The surface this antibody Fv covers is mostly loops, with a short helical stretch at one edge, on the disintegrin domain of human disintegrin and metalloproteinase domain-containing protein 2. It offers acidic side chains, exposed backbone and a few hydrophobic patches. All structures and binding outcomes here are computed estimates, and none has been measured.

Target sequence: QAVCGNAKLEAGEECDCGTEQDCALIGETCCDIATCRFKAGSNCAEGPCCENCLFMSKERMCRPSFEECDLPEYCNGSSASCPENHYVQT

Starting design: VH: EVQLVQSGAEVKKPGASVKVSCKASGYTFARLSIHWVRQAPGQGLEWIGYIYPGMDFTTYRRKFQGRVTMTADTSTSTVYMELSSLRSEDTAVYYCARQRRNLPIFDYWGQGTLVTVSS VL: DVQVTQSPSSLSASVGDRVTITCRSSQSLLASNGKNFLSWYLHKPGKAPQLLIYEASNRASGVPDRFSGSGSGTDFTLTISSLQPEDFATYYCQQSFFQPYTFGQGTKVEIK

Predicted complex (target, then binder):
Amino acid sequence: QAVCGNAKLEAGEECDCGTEQDCALIGETCCDIATCRFKAGSNCAEGPCCENCLFMSKERMCRPSFEECDLPEYCNGSSASCPENHYVQT
Amino acid sequence: EVQLVQSGAEVKKPGASVKVSCKASGYTFARLSIHWVRQAPGQGLEWIGYIYPGMDFTTYRRKFQGRVTMTADTSTSTVYMELSSLRSEDTAVYYCARQRRNLPIFDYWGQGTLVTVSS
Amino acid sequence: DVQVTQSPSSLSASVGDRVTITCRSSQSLLASNGKNFLSWYLHKPGKAPQLLIYEASNRASGVPDRFSGSGSGTDFTLTISSLQPEDFATYYCQQSFFQPYTFGQGTKVEIK
């Protein structure tokens, strides 16, 4: 059974920042501590494309290019995760 | 309670590298990103990039890509910023800063590390 | 990159004066939830920057109420209602809606 408040994201939870004290120490505001679900109007609580409880749009680069054939990756406005790495063939 | 403590000042020659540490305490280290910001003499603050220790994720401002590397050691709650191929214009005070959860604000900062690049 | 520009670059003032600093962003910082991604920091030589205001108008914890922020979209103002000896410092606005995050050039508040 998933346990809300143990700081582990488990099945049936959207978020889990831990105990009330744990959440306060990191400044969590997007997660309902009692239910481990996002508060109203929140899409996310953590991740390279999550900020102010909202998904970041494509102006946010989340993974830089390291090689000529490697394209930088940008947030897409619909996920807290950085999209998978893409390459350009030449 | 929350505290970021940085390593001491460094003097380097052009072409060398520097690695500055930032030890975090008083919160769950892996749950928040650590950003690096620098200030050259007589200049304003300049954001370099960040590392998200719990996700093994980094991003750097474009001008630093290829020269900067940020790493984290979760066992010591310490992040590192390494800047290579140093130039005189890299002389600056380098700060680490913690981003608050869910807000893009820096609520706690390290004391700063002066890096001087001179021949 | 989104640029934020402060005015003035420096000013001289006496204890007790009202001080106003403006910050203008090259793009709107107002999100669809009505929040502005604009912060103000105080920075003294030899010390770390200190957060004063976030989301344009919210005071950070422990910041005296003589500091206030206002504005929306592209135009923002930091006001110090009655300047105290500890307020002589450089003030920076910072936008955090777009990466890379960018700071204004700073406003140095000096004793007259």
């Amino acid at each position: 059974q998933a346990v809300c408040g143990n700081a582990k994201l488990e099945a049936g939870e959207e978020c889990d920042c831990g105990t009330e004290q744990d959440c306060a120490l990191i400044g969590e505001t997007c997660c309902d501590i009692a239910t481990c679900r996002f508060k109203a109007g929140s899409n996310c609580a953590e991740g390279p494309c999550c900020e102010n409880c909202l998904f970041m749009s494509k102006e946010r680069m989340c993974r830089p290019s390291f090689e000529e054939c490697d394209l930088p990756e940008y947030c897409n406005g619909s996920s807290a995760s950085c999209p998978e790495n893409h390459y350009v063939q030449t | 309670e929350v505290q970021l403590v940085q390593s001491g000042a460094e003097v380097k020659k052009p072409g060398a590298s520097v690695k500055v540490s930032c030890k975090a305490s008083g919160y769950t280290f892996a749950r928040l990103s650590i950003h690096w910001v620098r200030q050259a003499p007589g200049q304003g603050l300049e954001w370099i990039g960040y590392i998200y220790p719990g996700m093994d994720f980094t991003t750097y401002r474009r001008k630093f890509q290829g020269r900067v590397t940020m790493t984290a050691d979760t066992s010591t709650s310490t992040v590192y910023m390494e800047l290579s191929s140093l130039r005189s214009e890299d002389t600056a005070v380098y700060y680490c800063a913690r981003q608050r959860r869910n807000l893009p604000i820096f609520d706690y900062w390290g004391q700063g590390t002066l890096v001087t690049v001179s021949s | 990159d989104v640029q934020v520009t402060q005015s003035p670059s420096s000013l001289s003032a006496s204890v007790g004066d009202r001080v106003t600093i403006t910050c203008r962003s090259s793009q709107s910082l107002l999100a669809s939830n009505g929040k502005n991604f604009l912060s103000w920091y105080l920075h003294k030589p030899g010390k770390a920057p200190q957060l004063l205001i976030y989301e344009a108008s919210n005071r950070a914890s422990g910041v005296p109420d003589r500091f206030s922020g206002s504005g929306s979209g592209t135009d923002f103002t930091l006001t110090i209602s009655s300047l105290q000896p500890e307020d002589f410092a450089t003030y920076y606005c910072q936008q955090s809606f777009f990466q890379p995050y960018t700071f204004g050039q700073g406003t140095k508040v000096e004793i007259k």

HC and LC mark the binder's heavy and light chains, each numbered sequentially rather than by an antibody convention. Each step modifies the current lead and is compared with it.

Problem: Does the HC R101Q + LC F98L variant gain or lose affinity?

Solution: Neither; predicted affinity is about unchanged. In CDR-H3, glutamine gives up arginine's salt bridges to target E28 and E46, but hydrogen-bonds to E28 and still holds the backbone of I26 and A45. LC residue 98, in CDR-L3, only grazes the target either way. The start remains the lead.

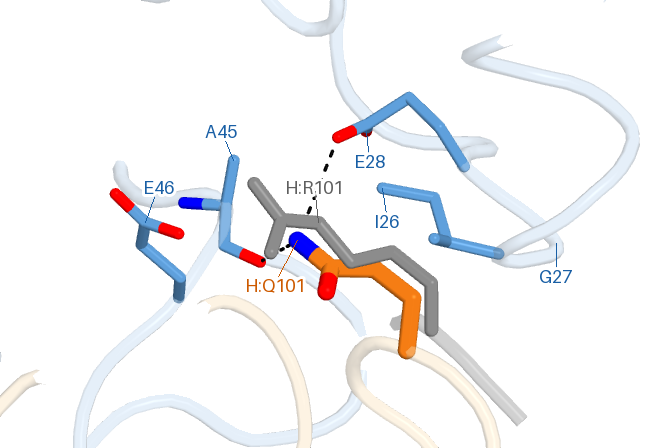
HC R101Q, with the old side chain gray, the new one orange, and target I26, G27, E28, A45 and E46 blue. These views use one predicted model apiece and draw its polar contacts as dashes; a bond that most other predictions lack is treated as absent in the text.

Problem: Weaker or stronger: the binder with HC R101Q + LC F97Y?

Solution: Weaker, by prediction. LC F97 sits at the fringe of target M56 and E59 beforehand. The variant cannot be placed reliably, so contacts do not explain the decline.

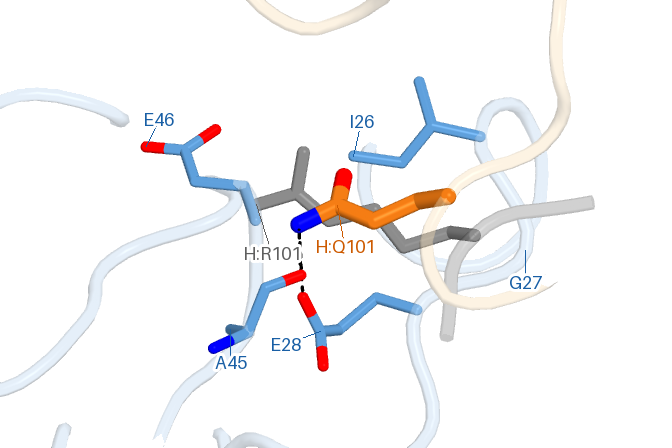
HC R101Q beside target I26, E28 and E46.

Problem: If we introduce HC N102K, should we expect the binder to improve?

Solution: No, expect a large decline. This CDR-H3 asparagine lies against target C30 and hydrogen-bonds to T29, A45 and N52. A long, charged lysine may not fit there, though the variant yields no dependable structure to check.

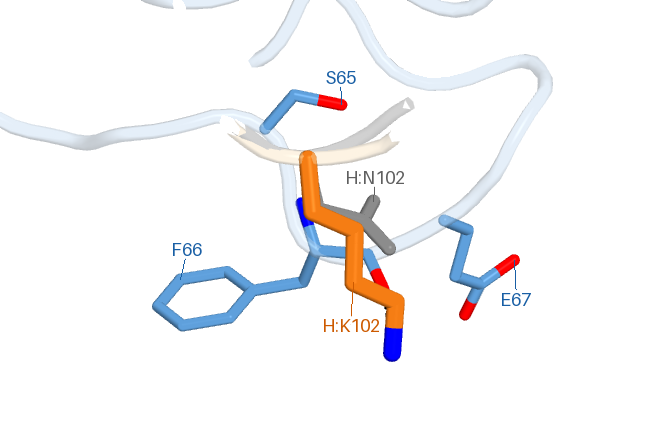
HC N102K, with the old binder superimposed on the new pose and target S65, F66 and E67 drawn.

Problem: Is HC R100Y + HC R101H harmful or helpful?

Solution: Neither, the prediction suggests. Tyrosine rests on target G27 as arginine does. Histidine loses the salt bridges but hydrogen-bonds to target E28 and the A45 backbone, while HC R31 gains a salt bridge to E28, perhaps compensating. The lead stays.

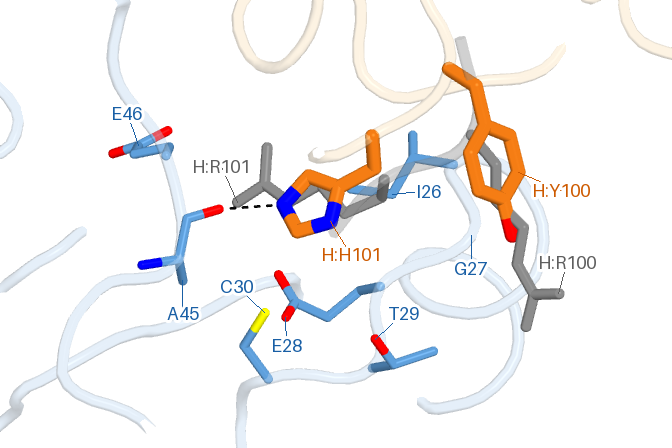
HC R100Y + HC R101H near target G27, E28, A45 and E46.

Problem: Does the HC Q99M variant gain or lose affinity?

Solution: It loses predicted affinity. This CDR-H3 glutamine only brushes target E51, and the variant's placement is uncertain, leaving the cause open.

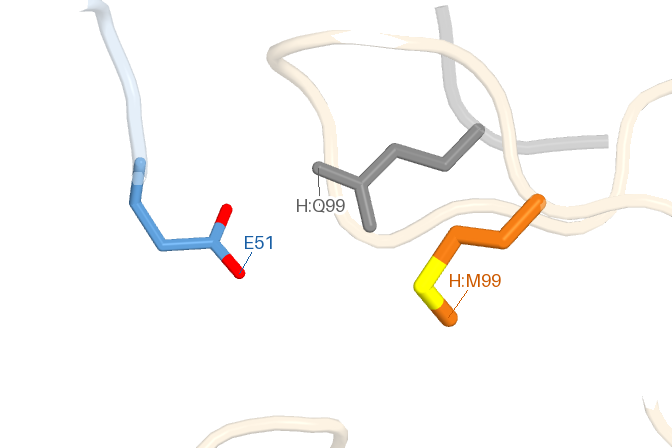
HC Q99M beside target E51.

Problem: Weaker or stronger: the binder with LC F37T?

Solution: Much stronger, by prediction, and it becomes the current lead. In CDR-L1, phenylalanine makes no lasting target contact, and threonine scarcely reaches target E51. Elsewhere, LC F97 gains packing and a backbone hydrogen bond with target R60, and HC N102 trades its bonds to target T29 for the C53 backbone. Removing a bulky ring may let neighbouring loops settle against the target.

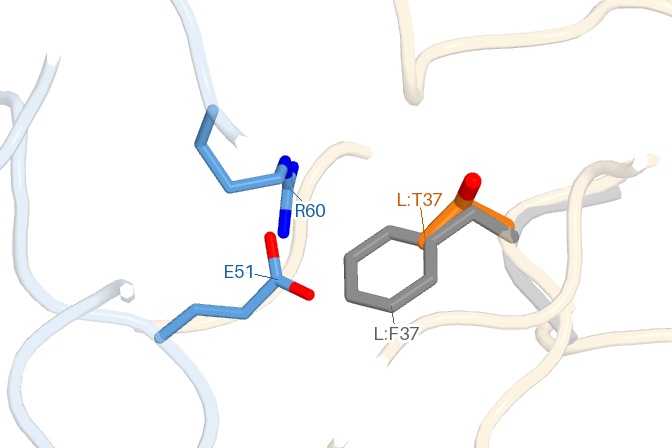
LC F37T near target E51 and R60, with the old binder superimposed on the new pose.

Problem: If we introduce LC A31Y + LC F98N, should we expect improvement?

Solution: Yes, improvement is expected, and both mutations carry forward. Where alanine hardly meets target E59, the CDR-L1 tyrosine lies against E59 and R60 and hydrogen-bonds to the S57 backbone. Asparagine replaces an unengaged phenylalanine, contacting target R60 and bonding to the backbone of E59 and M61. This step alone cannot divide the credit.

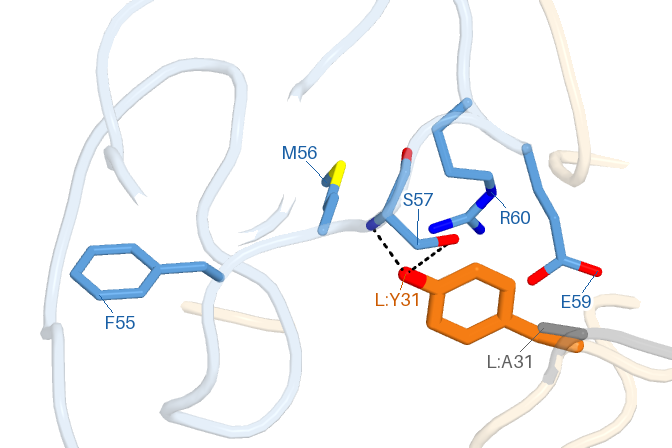
LC A31Y beside target S57, E59 and R60.

Problem: Is LC Y31A harmful or helpful?

Solution: Neither, as modelled. Tyrosine's packing and its bond to target S57 disappear, while LC S32 switches its hydrogen bond from target E59 to S57. This points to LC F98N as the main source of the previous gain, plausibly because its amide suits exposed backbone. The lead keeps LC Y31.

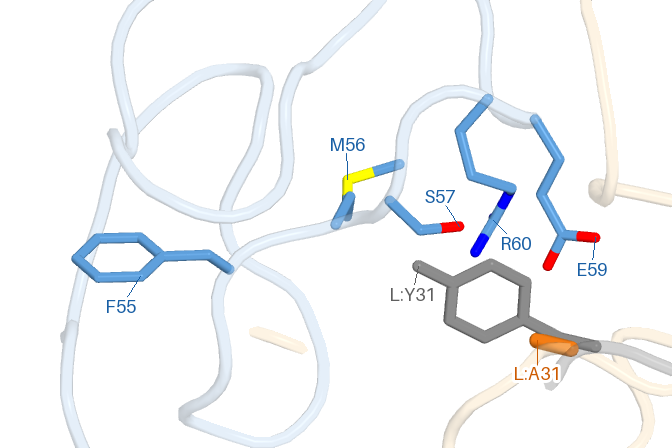
LC Y31A beside target S57, E59 and R60.

Problem: Does the current lead gain or lose affinity with HC R101Q + LC F97Y?

Solution: It loses a great deal of predicted affinity. Glutamine offers a hydrogen bond to target E46 in place of the salt bridges, and tyrosine loses phenylalanine's hold on target E59 and R60. The binder shifts position, possibly because both chains lose contacts together.

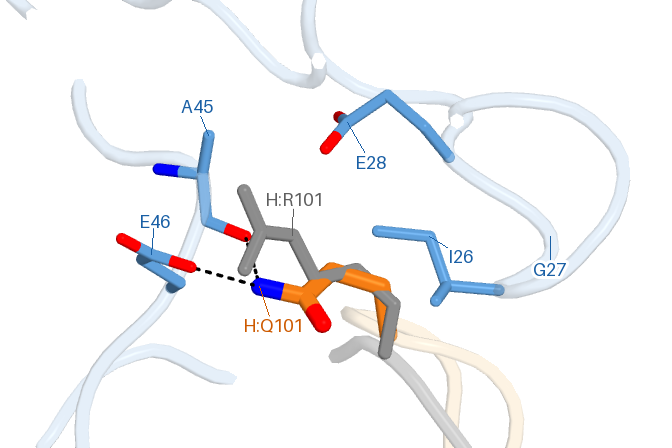
HC R101Q among target I26, E28, A45 and E46.

Problem: Weaker or stronger: the binder with HC Y52F + HC N102V?

Solution: Neither, by prediction, so the lead stands. In CDR-H2, phenylalanine still rests on target G47 without tyrosine's hydrogen bond. Valine loses asparagine's side-chain bonds but keeps the backbone pairing with target N52. Given the earlier lysine result, compact size may matter more at HC 102 than the amide does.

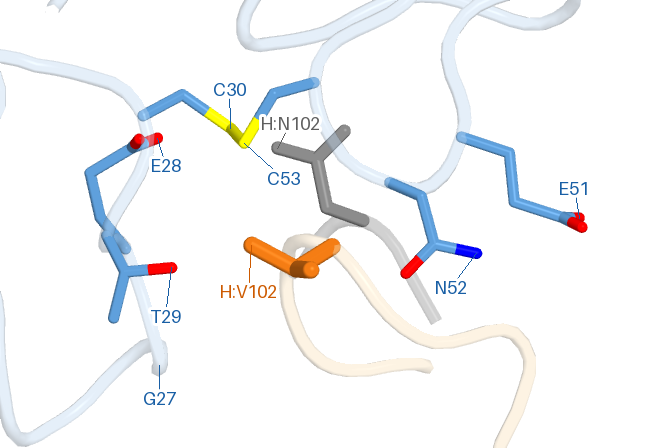
HC N102V near target C30, N52 and C53.

Problem: If we introduce HC L32I + HC R98M, should we expect improvement?

Solution: No, expect a slight decline. Isoleucine preserves the CDR-H1 contact with target I26. Methionine also meets I26, but cannot supply arginine's hydrogen bond to the target L25 backbone. That loss may be the cost, although neither mutation is tested alone.

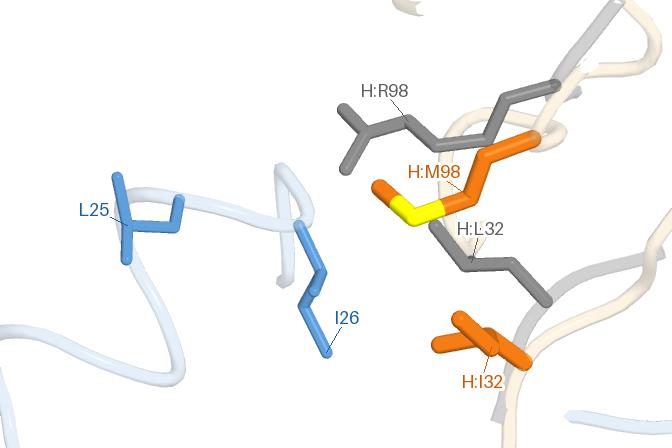
HC L32I + HC R98M beside target L25 and I26.

Problem: Is HC T28L harmful or helpful?

Solution: Slightly helpful, the prediction suggests, and it joins the lead. Threonine in CDR-H1 only skims target D22 and I26, whereas leucine settles against D22 on the helix. Its longer reach probably adds a little contact surface.

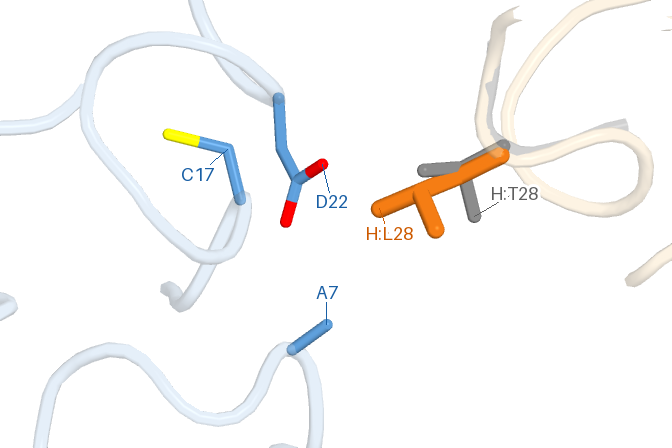
HC T28L near target A7, C17 and D22.

Problem: Does the HC T59Y variant gain or lose affinity?

Solution: It loses predicted affinity. The CDR-H2 tyrosine presses against target C62, R63 and P64, which threonine hardly reaches. However, HC R62 loses its hydrogen bond to target S65, and HC N102 loses those to target A45 and C53. The extra bulk may disturb the fit elsewhere.

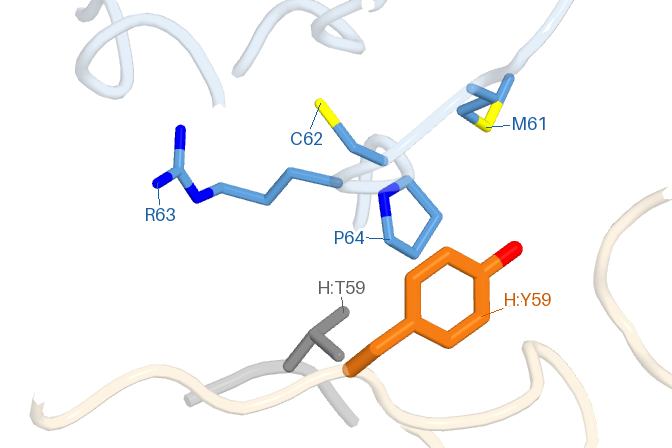
HC T59Y beside target C62, R63 and P64.

Problem: Weaker or stronger: the binder with HC R101V + LC N98V?

Solution: Much weaker, by prediction. HC V101 keeps the backbone pairing with target I26 but loses the salt bridges and the bond to A45. LC V98 touches target M61 without bonding to the E59 or M61 backbone. Stripping polar groups from both sites likely explains the drop, in unknown proportions.

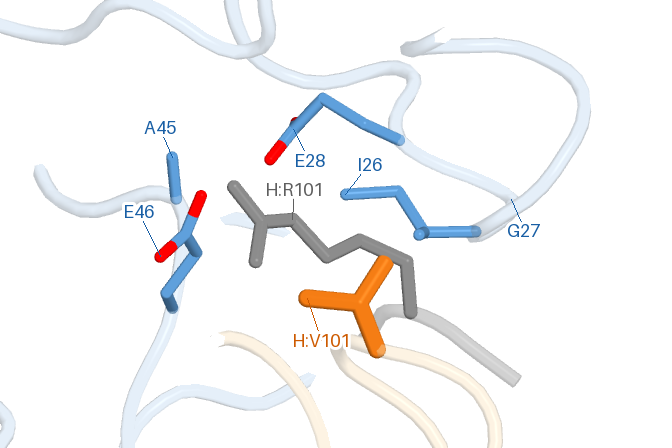
HC R101V among target I26, E28 and E46.

Problem: If we introduce HC R101Q alone, should we expect improvement?

Solution: No, expect a decline. Glutamine hydrogen-bonds to target I26, E28 and A45, but the salt bridges vanish, as does that between HC R31 and target E46. Positive charge appears useful here in this lead, though the earlier neutral pairs show that its loss can be tolerated in other settings.

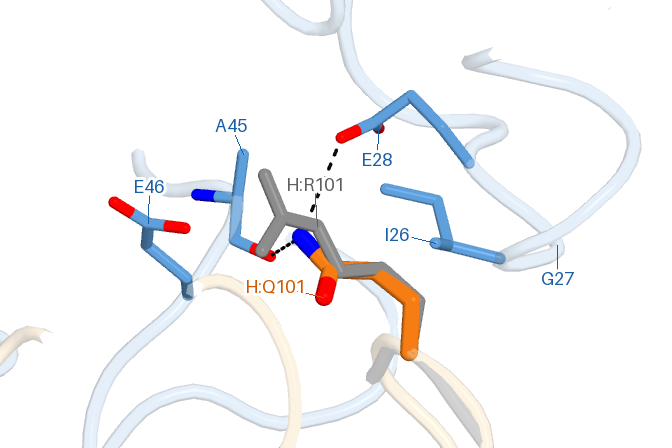
HC R101Q near target I26, E28, A45 and E46.

Problem: Is HC R101Q + HC P104M harmful or helpful?

Solution: Harmful, as modelled. The salt bridges go again, and methionine in CDR-H3 loosens proline's contact with target E51. The decline resembles that of HC R101Q alone, so methionine shows neither a rescue nor a clear added cost.

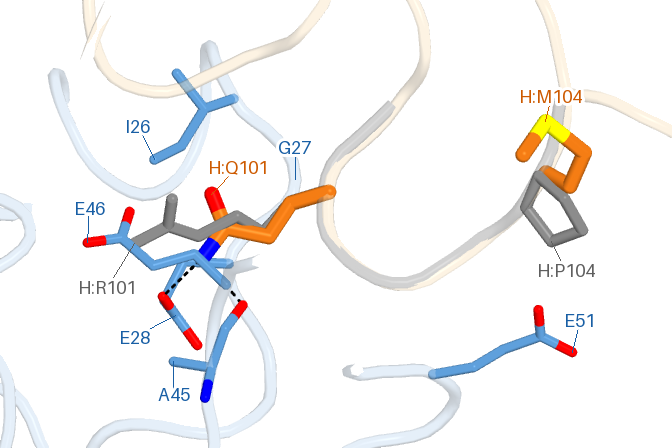
HC R101Q + HC P104M with target E28, E46 and E51.

Problem: Does the HC Y52T + HC R101F variant gain or lose affinity?

Solution: Predicted affinity falls sharply. Threonine loses tyrosine's contact with target G47, and phenylalanine lies against target E28 and E46 without balancing their charge. The binder moves, and HC Y27 and HC L28 lose their helix contacts. Either mutation, or both, could be responsible.

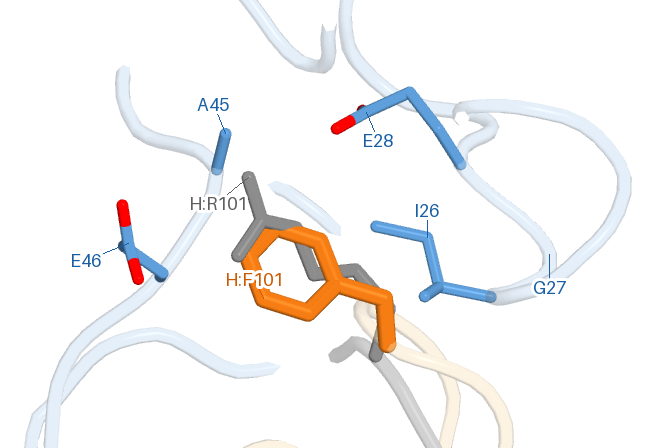
HC R101F among target I26, E28 and E46.

The best design overall carries HC T28L + LC A31Y + LC F37T + LC F98N and is predicted to bind far better than the start.

Final design: VH: EVQLVQSGAEVKKPGASVKVSCKASGYLFARLSIHWVRQAPGQGLEWIGYIYPGMDFTTYRRKFQGRVTMTADTSTSTVYMELSSLRSEDTAVYYCARQRRNLPIFDYWGQGTLVTVSS VL: DVQVTQSPSSLSASVGDRVTITCRSSQSLLYSNGKNTLSWYLHKPGKAPQLLIYEASNRASGVPDRFSGSGSGTDFTLTISSLQPEDFATYYCQQSFNQPYTFGQGTKVEIK

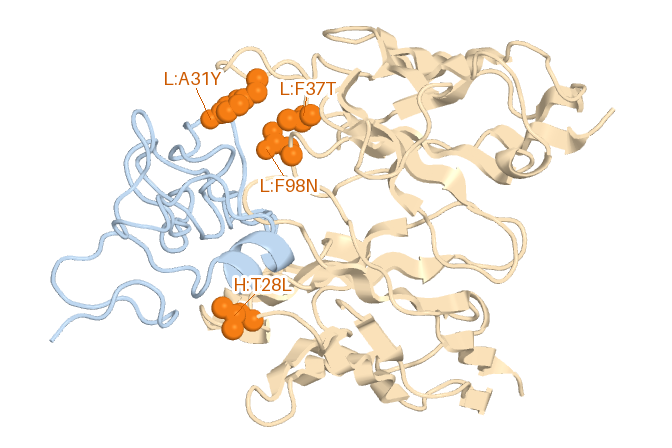
The final complex, with the target pale blue, the binder pale orange and side chains that differ from the start as orange spheres.

The predictions favor a binder that pairs with this target's acidic patch and exposed backbone. Arginine is preferred at HC 101, between target E28 and E46, with a compact residue at HC 102 beside target N52. In the light chain, they favor a small threonine at LC 37, phenylalanine at LC 97 against target R60, and asparagine at LC 98 for the target E59 and M61 backbone. Leucine at HC 28 adds a little, an aromatic ring at HC 52 seems to suit target G47, and tyrosine at LC 31 is optional.

They disfavor lysine at HC 102, methionine at HC 99 and bulky rings at HC 59 or LC 37. They weigh especially against giving up HC R101 together with the contacts made by LC F97, LC N98 or HC Y52.